A minibinder and its variants against a DUF4864 domain-containing protein

The starting design is a helical minibinder of 74 residues that lays two helices and a loop against a DUF4864 domain-containing protein from Alphaproteobacteria. All structures and binding outcomes described here are computed predictions, and none comes from an experiment.

Target sequence: MHKIILFSLFILLSKSVYGEMIKPDPSIGPKEVILIQLKALQKNNSPFDDAGIEQTWEFAHPNNRMYTGPLDNFIRMIKNPSYSMMIDHLEHNIIPVQEQEKSSYYFVELTDSNGKKFGFEWTVEKVEQNGEFKDCWMTVGVSRPMPLSQAS

Starting design: SMSPGAKRMEILLNRFANYFAKEGQFDKLERLLKAILKAERETGYFGVSKKEVDDLEKKAKALYDKLKKEHDAQ

The binder's first helix lies across the target's strands. Its L12, F16, Y19 and F20 cover a hydrophobic patch formed by target I95, V97 and F107, while R15 hydrogen-bonds to the backbone of V97 and R8 forms a salt bridge with target E121. On the second helix, I36 and A39 meet M146 in a target loop, A35 meets L148 and K38 meets Q150. In the binder's own loop, F46 rests on M146, and Y45 lies against target E121, R144 and M146 while hydrogen-bonding to E121 and S143. Every edit is to the binder, and residues numbered above 74 always belong to the target. Each candidate is built on the running best, initially the starting design, and compared with it.

Relative to the starting design, R8→N + F46→H is predicted to weaken the association. Asparagine lacks the charge and reach with which R8 pairs with E121, and histidine offers M146 a more polar ring than phenylalanine does. Either change could be responsible. The candidate cannot be placed reliably on the target, so its new contacts are unknown, and it is set aside.

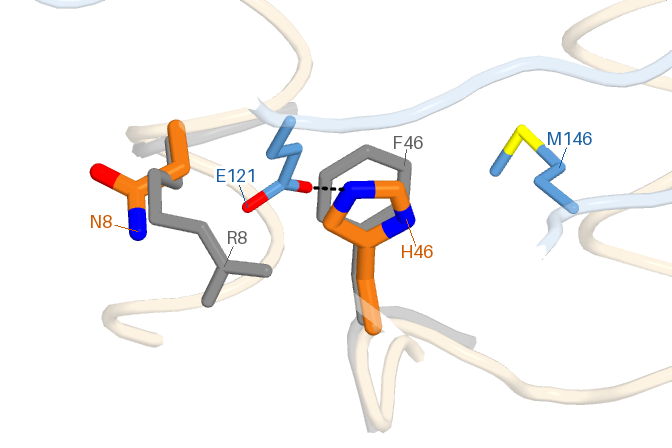
R8→N + F46→H beside target E121 and M146, with old side chains in gray, new ones in orange and target residues in blue. Throughout, dashed lines are the polar contacts of just the one model drawn; the discussion ignores those that don't recur across predictions.

With R15→L + Y45→S, predicted binding suffers greatly. A leucine side chain cannot reproduce the hydrogen bond from R15 to the V97 backbone. Serine keeps a hydroxyl but lacks the ring that carries it out to E121 and S143 and lies against R144 and M146. No dependable arrangement of the complex emerges, and neither edit is kept.

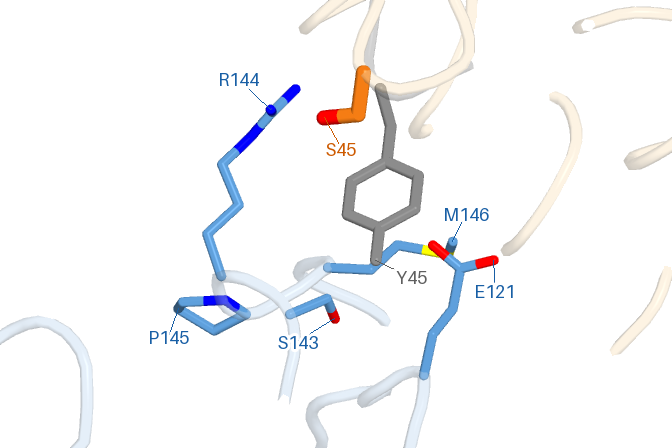
Y45→S, laid onto the earlier design's pose, with target E121 and S143 through M146.

In the modelled complex, the Y45→G + F46→L variant binds far less favorably than the running best. Both aromatic rings that the binder's loop presents to M146 are gone, and glycine may also loosen the loop. This is an inference from the old contacts, since the variant's position on the target is uncertain. The starting design stays.

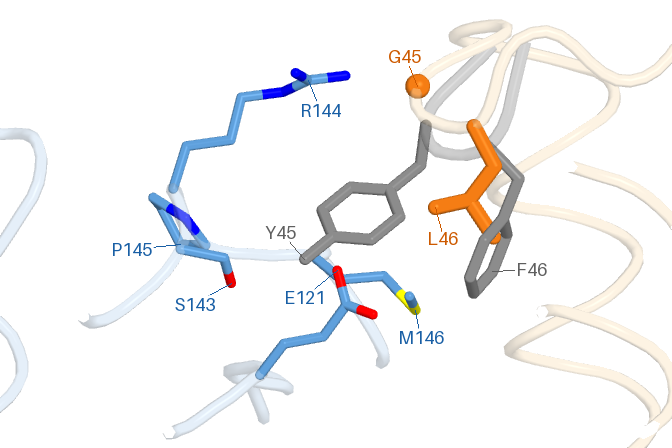
Y45→G + F46→L with target E121 and S143 through M146.

F16→I counts as a winner for predicted binding, by a wide margin. Isoleucine touches the same target residues as phenylalanine, I95 and F107, but L32 and I36 on the binder's second helix now reach F107 too. The smaller side chain plausibly leaves room for both helices to close around the target's ring, so that less bulk gives a better fit. This candidate becomes the running best.

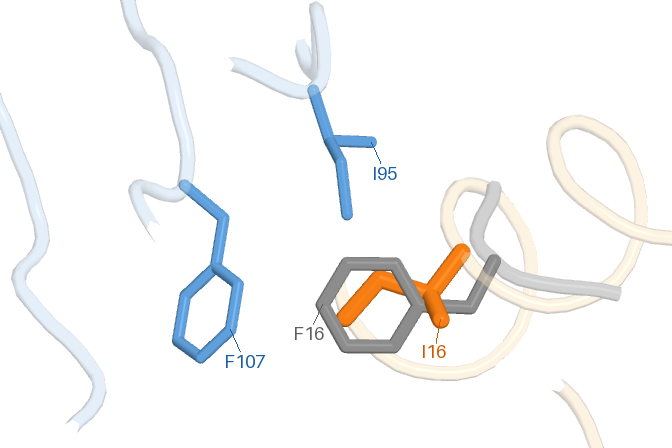
F16→I with target I95 and F107.

Relative to that design, F20→L + K28→T strengthens the computed association. Leucine keeps the contact with I95, while position 28, on the second helix, has no lasting contact as either residue. Elsewhere, binder R31 comes against K117 and T43 against P147, and L32 leaves L148. A more compact side chain may again suit the patch, but its effect cannot be separated from that of T28. Both edits are carried forward.

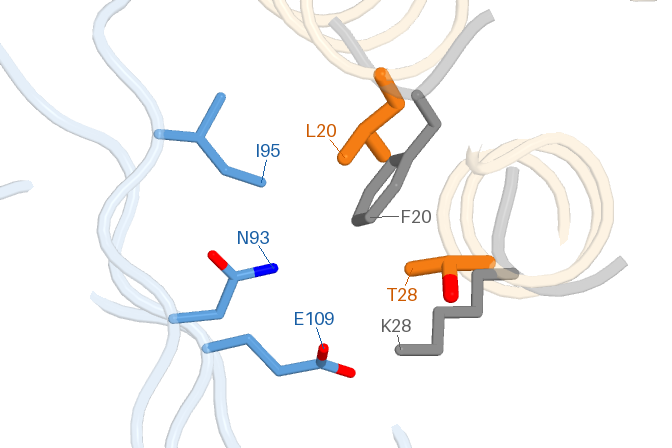
F20→L + K28→T with target N93, I95 and E109.

On making A35→L + Y45→T, expected binding suffers badly. Threonine is too short to span the target's strand and loop as tyrosine does, and leucine adds bulk where alanine sits against L148. The complex is too poorly defined to show what either new residue does, though the result resembles the earlier losses of the Y45 ring. The pair is dropped.

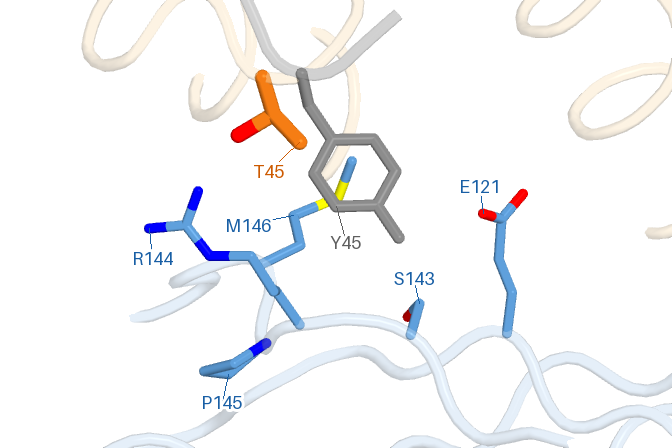
Y45→T with target E121 and S143 through M146.

As modelled, the R15→I + Y45→F variant binds less favorably than the running best. Isoleucine still touches V97, and phenylalanine still lies on R144 and M146, but the hydrogen bonds to the V97 backbone, E121 and S143 disappear. Binder L12 also slips off V97. Nonpolar contact apparently fails to make up for these losses, and neither edit is retained.

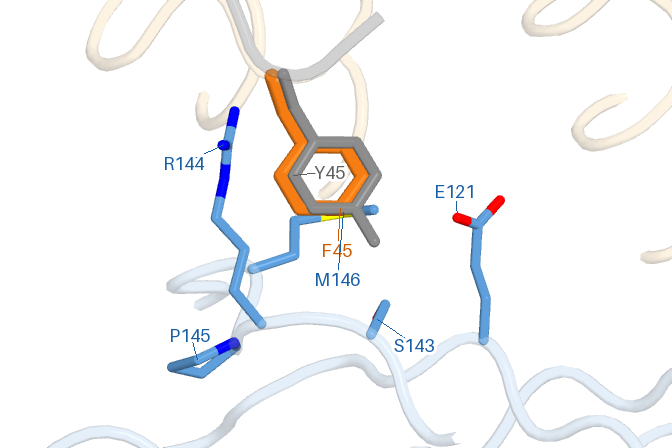
Y45→F with target E121 and S143 through M146.

L32→N + A39→V comes out a loser for predicted binding. Asparagine exchanges hydrophobic contact with F107 for a hydrogen bond to E109. Valine reaches P147 as well as M146, yet binder I36 and F46 both lose M146, and T43 loses P147. The added bulk at 39 may hold its neighbors off the target loop, although the polar residue at 32 could matter as much. The running best stands.

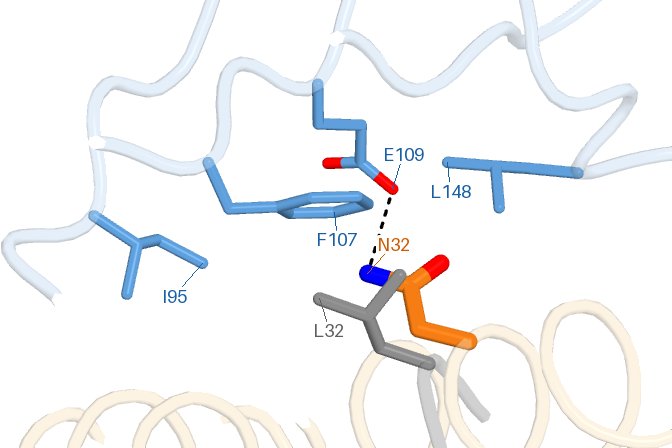
L32→N with target I95, F107, E109 and L148.

Against the running best, Y19→M + L20→I greatly weakens the modelled association. Methionine preserves the contacts with I95 and P96, whereas isoleucine only grazes I95, and binder R31 leaves K117. Losing a broad ring and moving a side-chain branch closer to the backbone may leave I95 less well covered, but these modest changes do not fully explain so large a drop. The candidate is discarded.

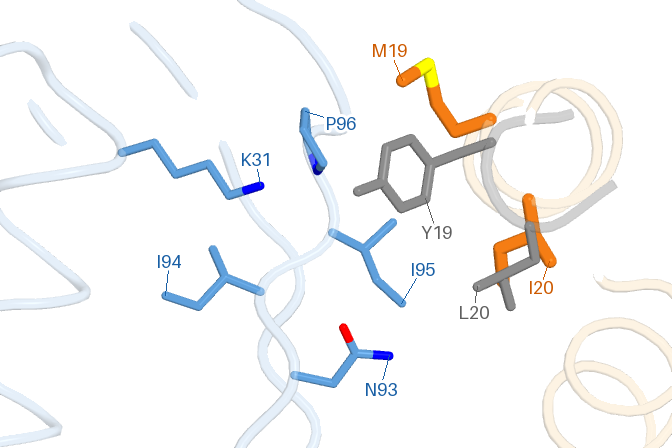
Y19→M + L20→I with the target's K31 and N93 through P96.

In the case of R8→E + E42→K, predicted binding suffers. The salt bridge to E121 gives way to a close approach of like charges, and binder Y45 loses both its hydrogen bond and its packing with that glutamate. Position 42 gives up only a faint touch on Q150. Repulsion at position 8 is the likelier cause, though it is not tested alone, and both edits are left behind.

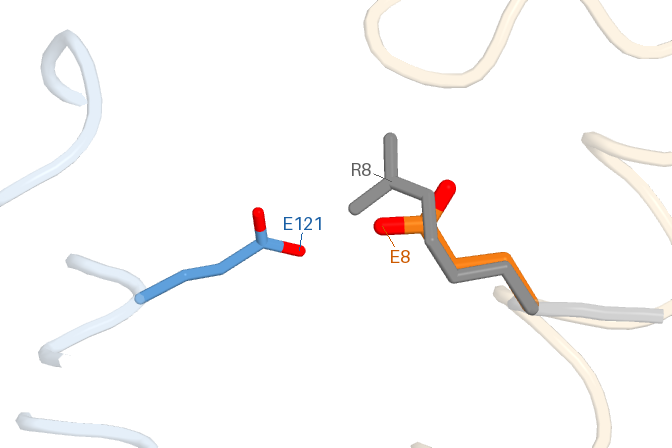
R8→E with target E121.

In the computed complex, the F46→V variant binds about as favorably as the running best. Valine loses the contact with M146, and binder T43 leaves P147. Meanwhile Y45 lets go of E121, gaining a hydrogen bond to the R144 backbone and contact with P145. This exchange may offset the losses, and it suggests that Y45 has more than one useful set of partners. F46 is retained.

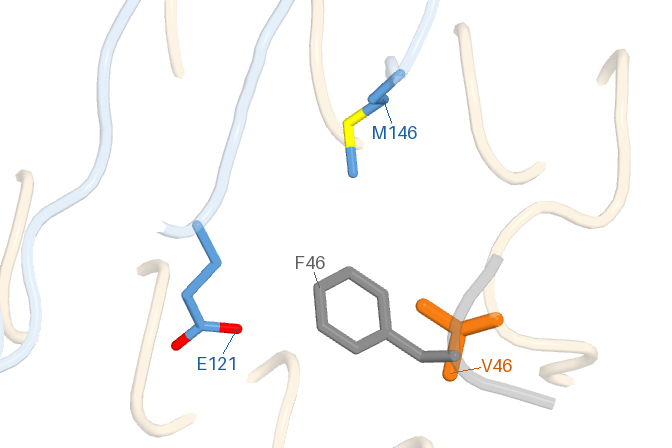
F46→V with target E121 and M146.

L12→A + K38→L is a losing combination for predicted binding. L12 sits on V97 and F107, whereas alanine only brushes V97 and Y105. At position 38, a marginal contact with Q150 disappears. Thinner cover over the hydrophobic patch seems the more consequential change, and the pair is not carried forward.

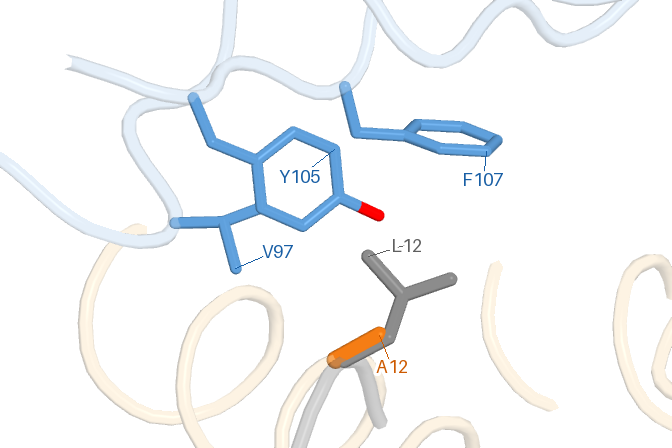
L12→A with target V97, Y105 and F107.

Relative to the running best, K38→L alone leaves the computed association essentially unaltered. Leucine, like lysine, scarcely reaches Q150, and binder Y45 adds a hydrogen bond to the R144 backbone without evident benefit. The edit is not adopted, but it points to L12→A as the source of the preceding loss.

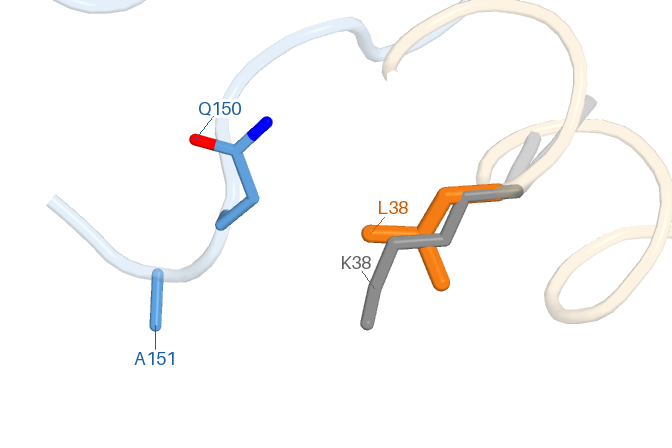
K38→L with target Q150 and A151.

With Y45→K, modelled binding suffers. Lysine finds a hydrogen bond to the P145 backbone but reproduces none of tyrosine's contacts with E121, S143, R144 and M146, and binder T43 comes off P147. This single edit shows that Y45 matters in its own right, probably because a flexible charged chain cannot fill the space of a flat ring with a polar tip. Tyrosine stays.

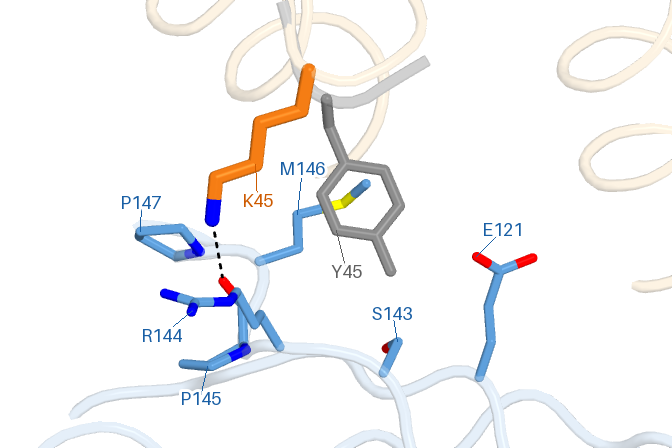
Y45→K with target E121 and S143 through P147.

The K38→G + Y45→F variant is predicted to bind less favorably than the running best. Phenylalanine keeps the packing against E121, R144 and M146 but cannot hydrogen-bond to E121 or S143, and binder T43 again loses P147. The missing hydroxyl is a reasonable explanation, although glycine, which makes no stable contact at 38, could also destabilize the second helix. Neither edit is kept.

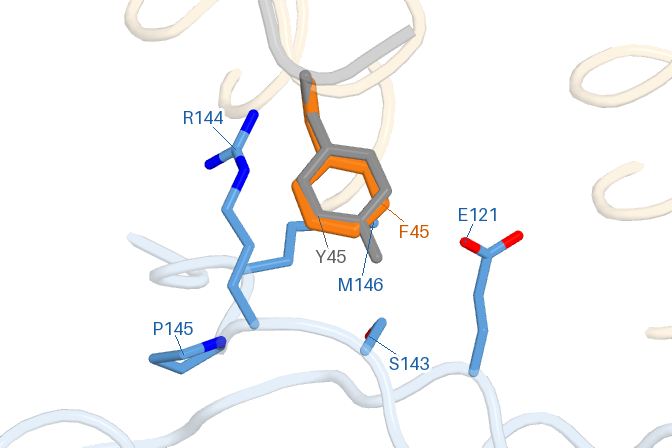
Y45→F beside target E121, S143, R144, P145 and M146.

K38→W counts as neutral for predicted binding. The large ring spreads over L148, S149 and Q150, where lysine only skims Q150. Extra contact at this edge of the site apparently adds little, and the running best keeps its lysine.

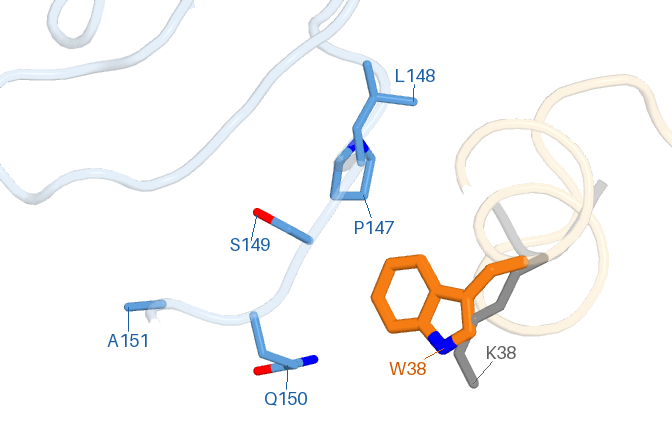
K38→W with target P147 through A151.

Compared with the running best, R15→G + F26→M strengthens the predicted association. Glycine surrenders the hydrogen bond to the V97 backbone and only grazes P96 and V97, while position 26 makes no sustained contact before or after. Binder L12 loses V97, but I11 gains Q98 and Y105, and R31 moves away from the similarly charged K117. Removing the long arginine may let the first helix settle differently, though an indirect effect of M26 cannot be excluded. Both edits enter the running best.

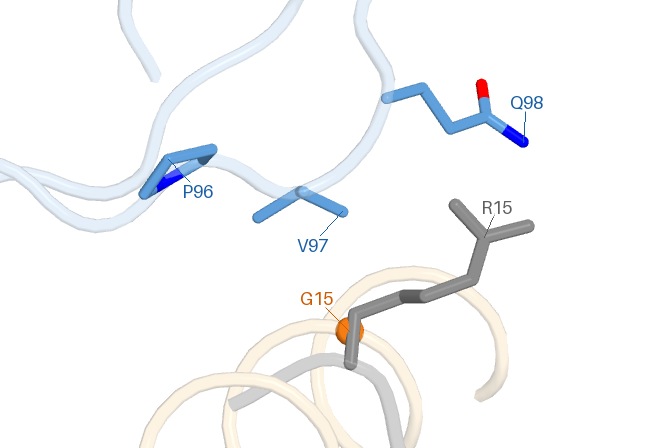
R15→G with target P96, V97 and Q98.

With L32→Y + A35→M, expected binding is about unchanged. L32, which by now rests against E109, becomes a tyrosine that hydrogen-bonds to N93 and E109 and lies against I95, F107 and E109. Methionine meets L148 as alanine does. The added contacts bring no clear gain, perhaps because burying polar groups has a cost of its own, and the edits are not adopted.

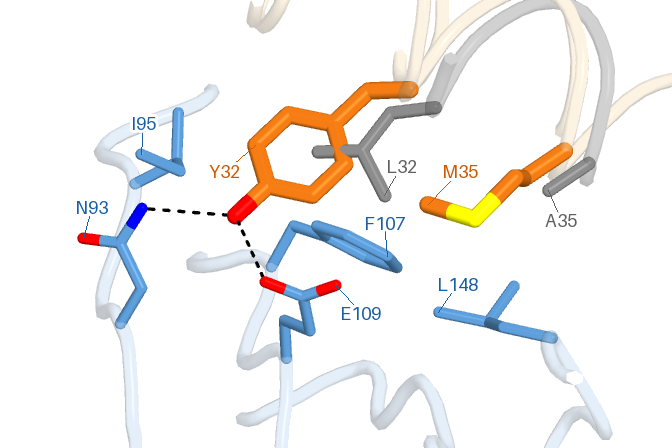
L32→Y + A35→M with target N93, I95, F107, E109 and L148.

The best design of the series carries R15→G + F16→I + F20→L + F26→M + K28→T. It is predicted to bind far more favorably than the starting design, and its interface is modelled with confidence.

Final design: SMSPGAKRMEILLNGIANYLAKEGQMDTLERLLKAILKAERETGYFGVSKKEVDDLEKKAKALYDKLKKEHDAQ

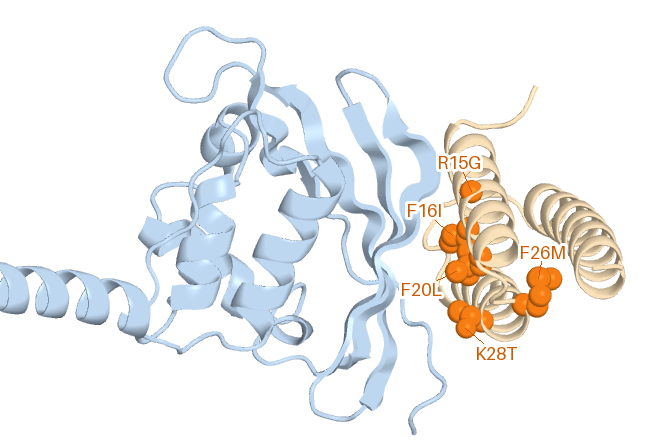
The whole final complex, with the target in pale blue, the binder in pale orange and the side chains that differ from the start as orange spheres.

Against the target's strands, the predictions favor closely fitted hydrophobic cover. Binder I16 lies on I95 and F107, flanked by L12 on Y105 and F107, I11 on Q98 and Y105, Y19 on I95 and P96, and L20 on I95. Shape appears to matter more than size: isoleucine is much preferred to phenylalanine at 16, yet alanine seems too small at 12, and methionine at 19 together with isoleucine at 20 fares poorly.

Toward the target's loop, the predictions favor tyrosine at 45, with its ring against R144 and M146 and its hydrogen bonds to E121 and S143. Every candidate that replaces it ranks lower. Nonpolar I36 and a small A39 also meet M146, and valine at 39 combined with asparagine at 32 is disfavored. In the best design the target's glutamates face positive partners, R8 for E121 and R31 for E109, and an acidic residue at 8 is best avoided. Position 38 accepts leucine or tryptophan, position 46 accepts valine, and the arginine at 15 can be given up, at least for glycine alongside M26. Larger side chains at 32, 35 and 38 can add contact without improving predicted binding.